# Designing a minibinder against a nuclear transport factor 2 family protein

The target is a nuclear transport factor 2 family protein from Pseudomonadota.

Target sequence: MQADRIADYLAICDTKARYCRCLDTKDWDGFANVFTEDLRLDTTPAGGVVTEGREATLQMVRGSLDNAQTAHQVHTPEIHFDGDSADVIWAMQDRVVWDAERAAQIGMRGLTGYGHYHEHYVKCADGQWRIARQKLTRLLVDIDPVAAA

Starting binder: GPGDEFEHYLQKAAKEWKKLKASANRLQSYRKRYDKIKKHGGDPEIAAVLKALIAREEKPVRKYSKRVAAYNRELAKLVI

Here is the predicted structure of the unmutated complex.
Amino acid sequence: MQADRIADYLAICDTKARYCRCLDTKDWDGFANVFTEDLRLDTTPAGGVVTEGREATLQMVRGSLDNAQTAHQVHTPEIHFDGDSADVIWAMQDRVVWDAERAAQIGMRGLTGYGHYHEHYVKCADGQWRIARQKLTRLLVDIDPVAAA
Amino acid sequence: GPGDEFEHYLQKAAKEWKKLKASANRLQSYRKRYDKIKKHGGDPEIAAVLKALIAREEKPVRKYSKRVAAYNRELAKLVI
Repeated sequence: MQADRIADYLAICDTKARYCRCLDTKDWDGFANVFTEDLRLDTTPAGGVVTEGREATLQMVRGSLDNAQTAHQVHTPEIHFDGDSADVIWAMQDRVVWDAERAAQIGMRGLTGYGHYHEHYVKCADGQWRIARQKLTRLLVDIDPVAAA
Repeated sequence: GPGDEFEHYLQKAAKEWKKLKASANRLQSYRKRYDKIKKHGGDPEIAAVLKALIAREEKPVRKYSKRVAAYNRELAKLVI
């Protein structure tokens, strides 16, 4: 790895570490700061849609996770640099446990998931590497049910 | 607006979950009553009615359980 790319590698890892910590501690201001304003969130591999914009994405995330305890973990990334941008793949796992009210509403207590984040990073004018696109693909999802009777 | 997709599947899951709870509770009640008659004695005509109700309720329970599971998997896909 070239010496100038070592610093960029570490900066991308720092951005993703802040992504996980801010999400799991519900530091929504810190979480917003890891993304570009024109963030594109792609849930089409799951049958969903593309969400355009950082603010729309945060609203979606908060709607699903504000009333959950979460733990997100990522592992050594694969990084392909192209100038001031990078395509990055993170192996990941997450644990989500919704509060009792939400769990009782839908019959799902939580989930444990394993998969990959597929992300596009850009080096912004302020020198920070930010996530401009994110797609999550799931390999395994273990859903914790609530007993019906 | 933003978050509509998650809310959409949340509402669908909640609807089917309510149906599943109702059907599962009825099925459990019929089974308890049937088992009590078989163990301790009782009116055989009541036991026959309970056996028929058990058979009729098993299909809705399977149907709603499958639907709840499917909607919960859709919700899980939207978690990032």

All structures and binding effects here are computed, not measured.

## Helix 1 and its partners

Problem: In the binder, P2 touches target A56 and Q59, L10 touches R102, and I80 touches L41 and V61. W17 lies against target I106, G107 and V146–A148 and hydrogen-bonds to the A104 backbone. How does P2A/L10A/W17K/I80V affect binding strength?

Solution: Predicted strength decreases, and no reliable pose emerges. Lost nonpolar surface is a plausible cause, but no single change can be blamed. The starting binder remains the parent.

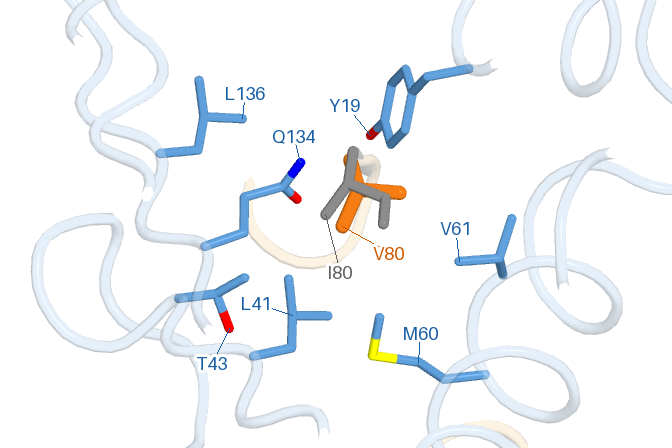
I80V, with the old side chain gray, the new one orange, and target residues including L41 and V61 blue. Only one of the repeated predictions is pictured each time, with dashes for its possible hydrogen bonds; the discussion ignores those that don't recur across predictions.

Problem: Binder N72 rests on target M108, near the stretch that W17 covers. Would W17F/N72V make the binder better?

Solution: Probably not; it looks far worse, and its placement is uncertain. This design alone cannot separate the two changes.

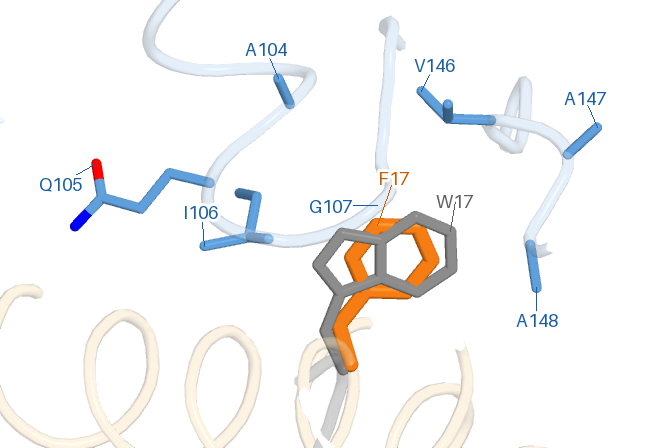
W17F laid onto the parent's pose, near target I106, G107 and V146.

Problem: Is W17F alone, which removes the hydrogen-bond donor to target A104, predicted to strengthen or weaken binding?

Solution: It is predicted to strengthen it, and this design becomes the parent. F17 touches target A104, I106, G107, V146 and A148. Binder K21 now reaches A148, and N72 hydrogen-bonds to the I106 backbone. A phenyl ring apparently suits this largely nonpolar patch, and the previous loss points to N72V.

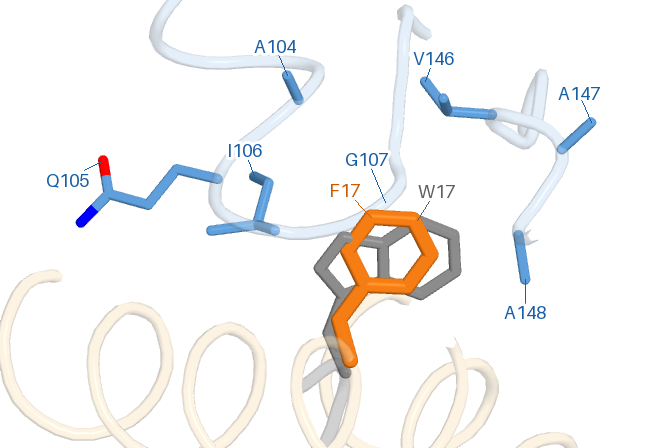
W17F beside target A104–G107 and V146–A148.

Problem: Binder A14 sits against target Q105. What does A14Y do to binding strength?

Solution: Predicted strength falls sharply, with no dependable pose. There is probably too little room here for a large ring.

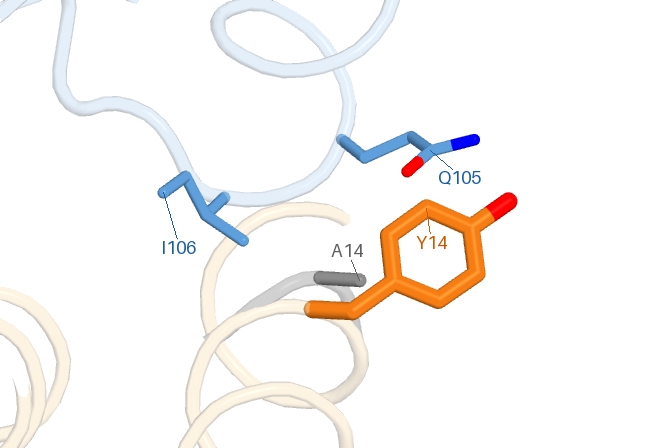
A14Y beside target Q105 and I106.

Problem: Binder P2 lies by target A56, and F17 bridges the I106 and V146 segments. Would P2M/F17Y improve the binder?

Solution: Probably not; it looks far worse and cannot be placed reliably. Burying tyrosine's hydroxyl may be costly, though P2M could also contribute.

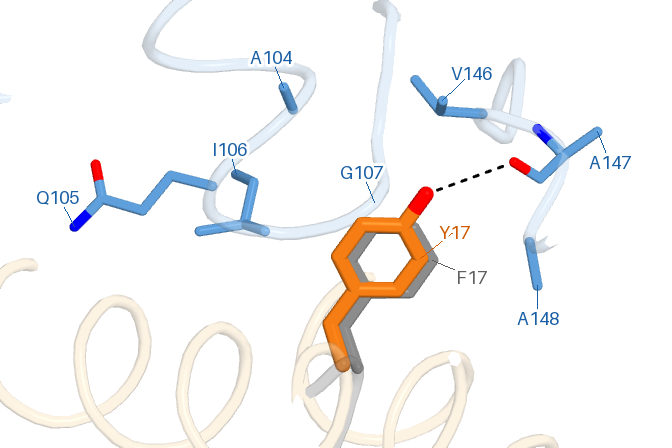
F17Y near target I106, G107, V146 and A148.

Problem: Binder E5 only grazes target G47–V49. Is E5K expected to strengthen or weaken binding?

Solution: Neither; predicted binding stays about the same, so the parent stands. K5 rests on target V49, while binder P2 leaves A56. Charge seems unimportant at this edge.

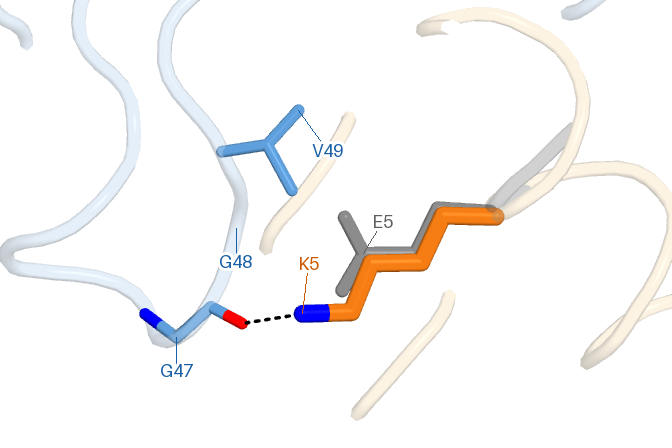
E5K beside target G47, G48 and V49.

## Helix 2, the tail and positions outside the interface

Problem: Binder N25 skims target A148 and A149, while N72 touches M108 and hydrogen-bonds to the I106 backbone. What is the impact of N25G/N72H?

Solution: Predicted binding strength increases, and both changes carry forward. Binder H72 keeps asparagine's contacts and adds target G107 and I143, while G25 merely brushes A149. A ring that combines hydrogen bonding with broader packing may explain the gain, although neither change is tested alone.

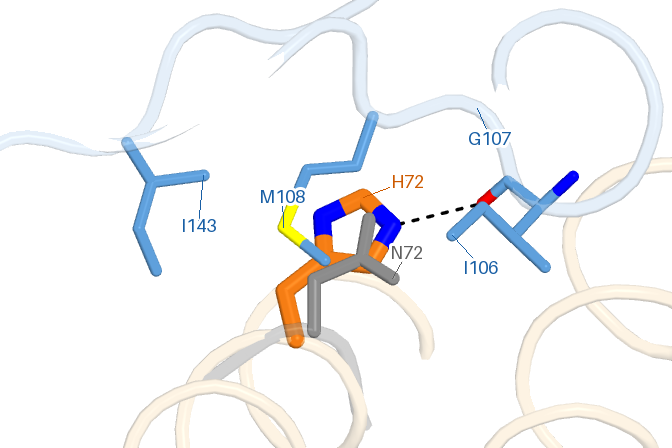
N72H among target I106, G107, M108 and I143.

Problem: Binder K77 touches target A46 and hydrogen-bonds to its backbone. Would K77R make the binder better?

Solution: Probably, yes, and it joins the parent. R77 lies on target P45 and bonds to the T43 backbone, while the backbone of binder A76 bonds to target R138. Charge is unchanged, so a better fit along this loop is the likely reason.

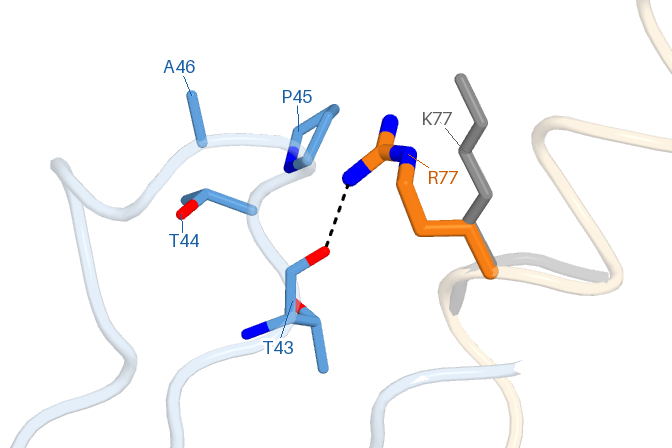
K77R along target T43–A46.

Problem: Binder S23, in helix 1, makes no lasting target contact. Is S23H predicted to strengthen or weaken binding?

Solution: Neither; predicted binding is about the same, and S23 stays. Histidine also finds no partner, presumably being too far away.

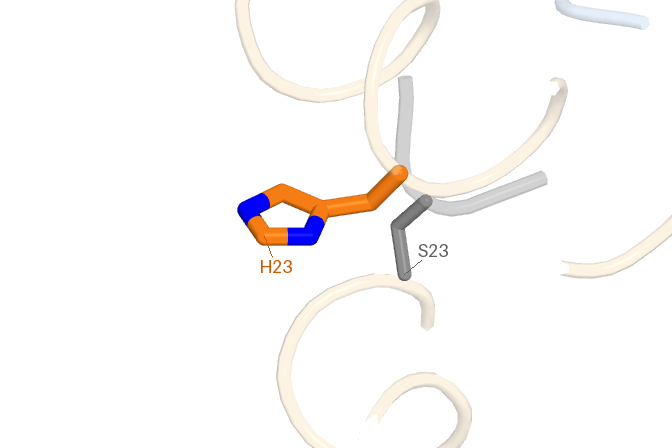
S23H, with no target residue close enough to draw.

Problem: Binder H40 also lies away from the target on helix 1. How does H40K affect binding strength?

Solution: Computed strength is essentially unaffected, probably because lysine stays clear of the target too. The parent is kept.

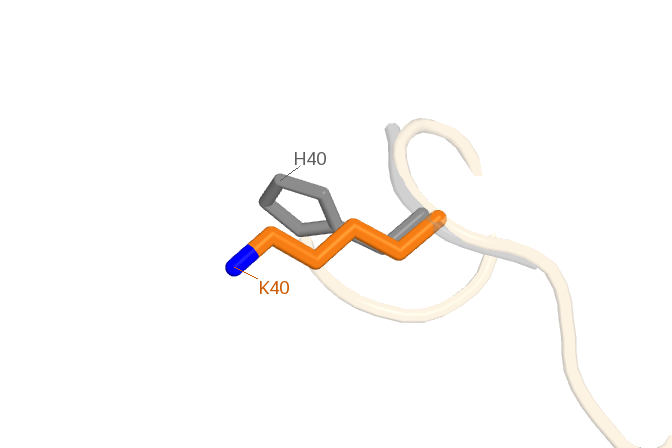
H40K, with the parent laid onto the new pose and no target residue nearby.

Problem: The binder's terminal I80 nestles against target L41 and V61, and its backbone hydrogen-bonds to target Y19, H72 and Y117. Would I80P help?

Solution: Probably not; it looks worse. Proline touches target V61 and L65 and keeps the H72 bond, but loses the others and L41. Its short, rigid ring probably fits this pocket less well.

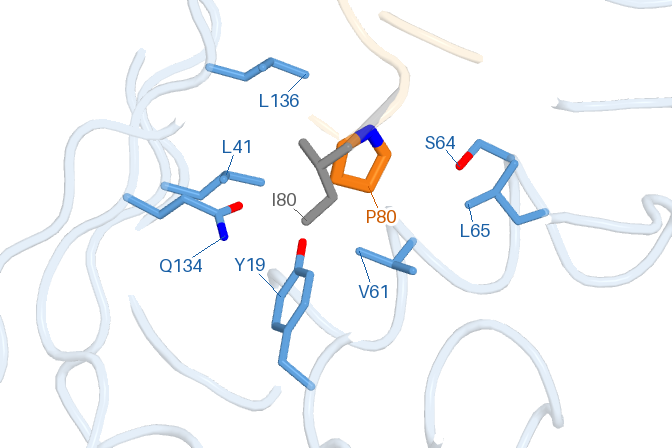
I80P among target Y19, L41, V61 and L65.

## The nonpolar face across both helices

Problem: Binder F17 covers the target's I106 patch, A24 meets A148, L75 meets M108, and V79 lies against L65 and W98. Is F17I/A24D/L75W/V79E predicted to strengthen or weaken binding?

Solution: It is predicted to weaken it greatly, leaving no trustworthy pose. Charges at nonpolar contacts, the lost ring at 17 and added bulk at 75 could each contribute.

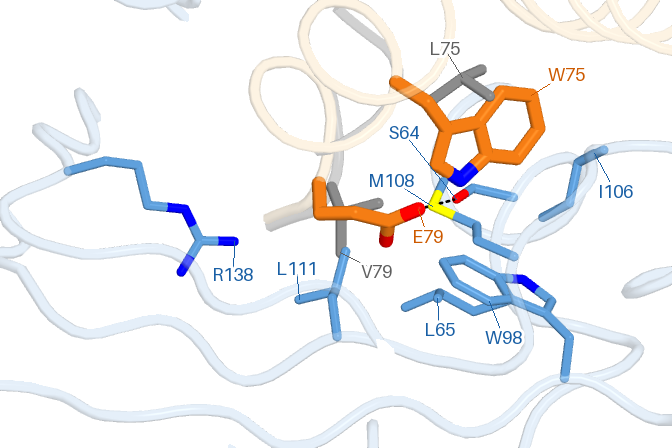
V79E and L75W near target L65, W98, I106 and M108.

Problem: Binder L10 touches target R102 and I106, and L75 touches M108. Binder E16 and A52 have no steady partners. What does L10A/E16Q/A52V/L75M do to binding strength?

Solution: Predicted strength increases, making this the parent. M75 reaches both I106 and M108, A10 only brushes leucine's former partners, and binder E7 forms a salt bridge with target R102. Flexible methionine may fit better, and alanine may free R102 to pair, but the credit cannot be divided.

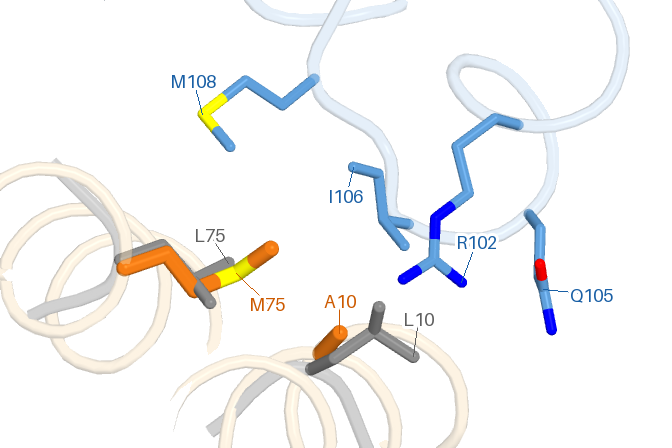
L10A and L75M near target R102, I106 and M108.

Problem: Binder F17 contacts target I106, G107, V146 and A148. Would F17L make the binder better?

Solution: Probably not; it looks far worse. Leucine just grazes G107, and binder L20, K21 and A24 all lose target A148. The flat ring appears to seat this whole stretch of helix, which hydrophobicity alone does not achieve.

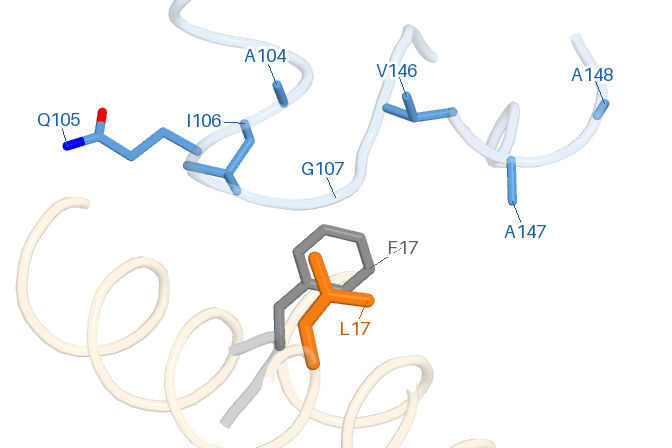
F17L beside target I106, G107, V146 and A148.

Problem: Binder H8 has no steady partner, and K21 touches target A148. R77 engages target T43 and P45, and I80 meets L41 and V61. Is H8Y/K21R/R77K/I80P expected to strengthen or weaken binding?

Solution: It is expected to weaken it. Y8 remains free and R21 keeps A148, but K77 returns to target A46 and P80 trades L41 for L65. The latter two changes are the likely causes, since each residue fares worse in a single-change comparison.

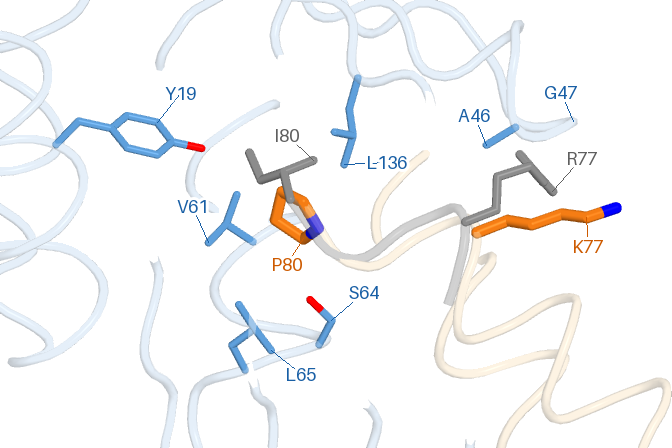
I80P and R77K near target A46, V61 and L65.

## The interface rim and the tail pocket

Problem: Binder P2 touches target T51, and L78 touches T43. What is the impact of P2Q/L78V?

Solution: Modelled binding strength is about the same, and the parent stays. Q2 skims target V49 and T51, while V78 keeps T43. Both positions seem to have some latitude.

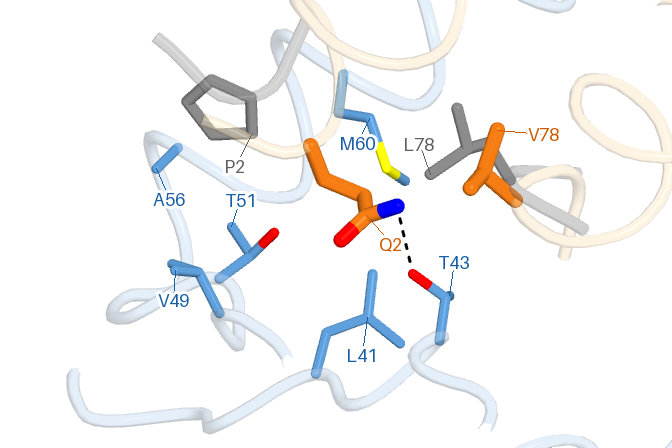
P2Q and L78V near target T43, V49 and T51.

Problem: Binder R77 lies on target T43 and P45 and hydrogen-bonds to the T43 backbone. Would R77L improve the binder?

Solution: Probably not; it looks unchanged, so R77 is retained. Leucine contacts target A46 and R138, and binder A76 gains I143. New packing may offset the lost bond, suggesting that neither this bond nor a positive charge is essential.

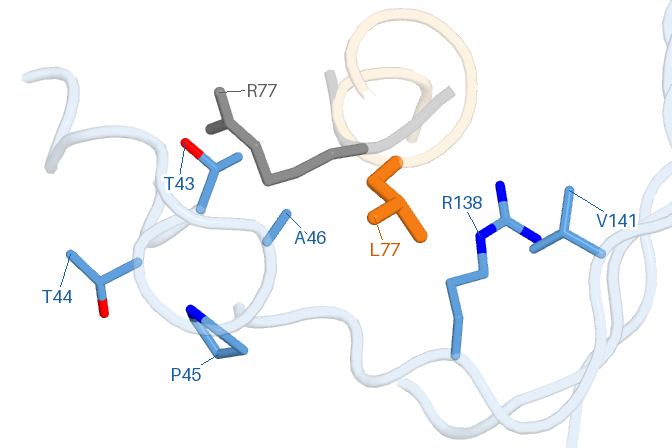
R77L near target T43–A46, R138 and V141.

Problem: Binder A14 rests its methyl group on target Q105. Is A14M predicted to strengthen or weaken binding?

Solution: It is predicted to weaken it greatly. M14 reaches target I106 and G107, binder F6 and A10 gain I106, and P2 gains Q59. However, binder F17 loses G107 and V146, and L20 loses A148. As may also happen with tyrosine, bulk at 14 seems to crowd F17 off its patch.

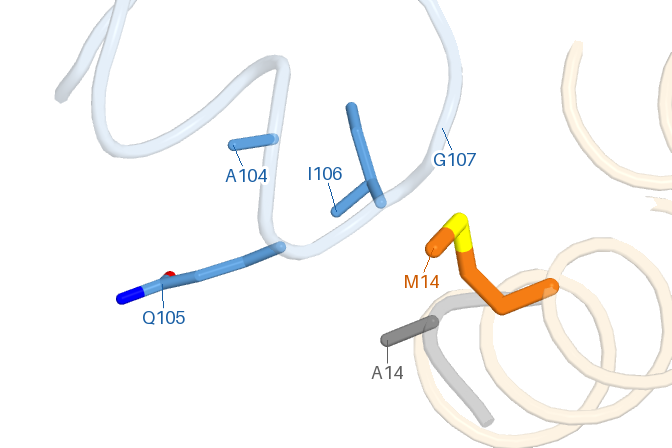
A14M beside target A104–G107.

Problem: Binder G3 brushes target M60, and R77 engages T43 and P45. In the tail, V79 contacts target L65 and W98 and I80 contacts L41 and V61, with backbone bonds to target R138 and H72 respectively. How does G3Y/R77Q/V79Y/I80L affect binding strength?

Solution: Predicted strength drops steeply. Y3 has no stable partner, Q77 touches target A46 and R138, and binder M75 loses I106. Y79 only skims target S64, and L80 grazes D94 and L136. The tail probably no longer fits its pocket, though no one change is isolated.

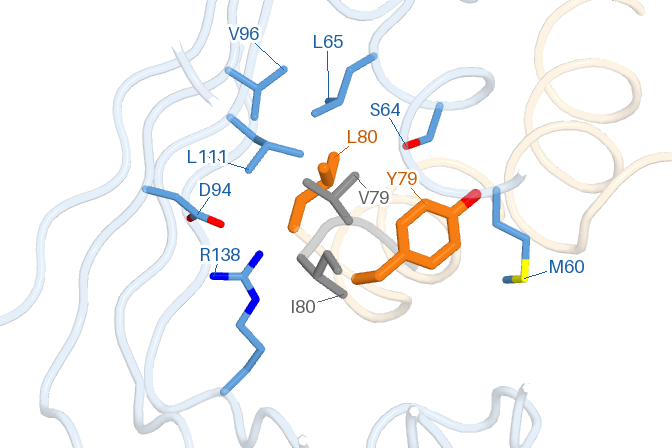
I80L and V79Y near target S64, L65, D94 and R138.

## The whole interface

The best design carries L10A/E16Q/W17F/N25G/A52V/N72H/L75M/K77R. It is predicted to bind far better than the start, with a confidently modelled interface.

Final binder: GPGDEFEHYAQKAAKQFKKLKASAGRLQSYRKRYDKIKKHGGDPEIAAVLKVLIAREEKPVRKYSKRVAAYHREMARLVI

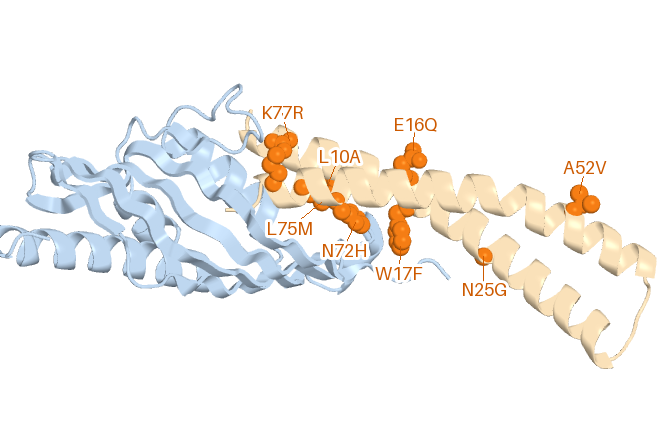
The final complex, with the target pale blue, the binder pale orange and side chains that differ from the start as orange spheres.

The predictions favor a binder anchored in two places. One anchor is phenylalanine at 17, against target I106, G107, V146 and A148, with a small alanine at 14 leaving it room. The other is the branched, nonpolar V79–I80 tail, which meets target L41, V61, L65 and W98 while its backbone bonds to target R138 and H72.

Between them, the favored designs place histidine at 72 and methionine at 75 against target I106 and M108, and pair binder E7 with target R102, although these features arrive through combined changes. At 77, arginine is preferred to lysine, and leucine does about as well as arginine.

The predictions disfavor bulk at 14, leucine at 17 and proline at 80. With less certainty, they also argue against tyrosine at 17, valine at 72, and charged or bulky residues at 79.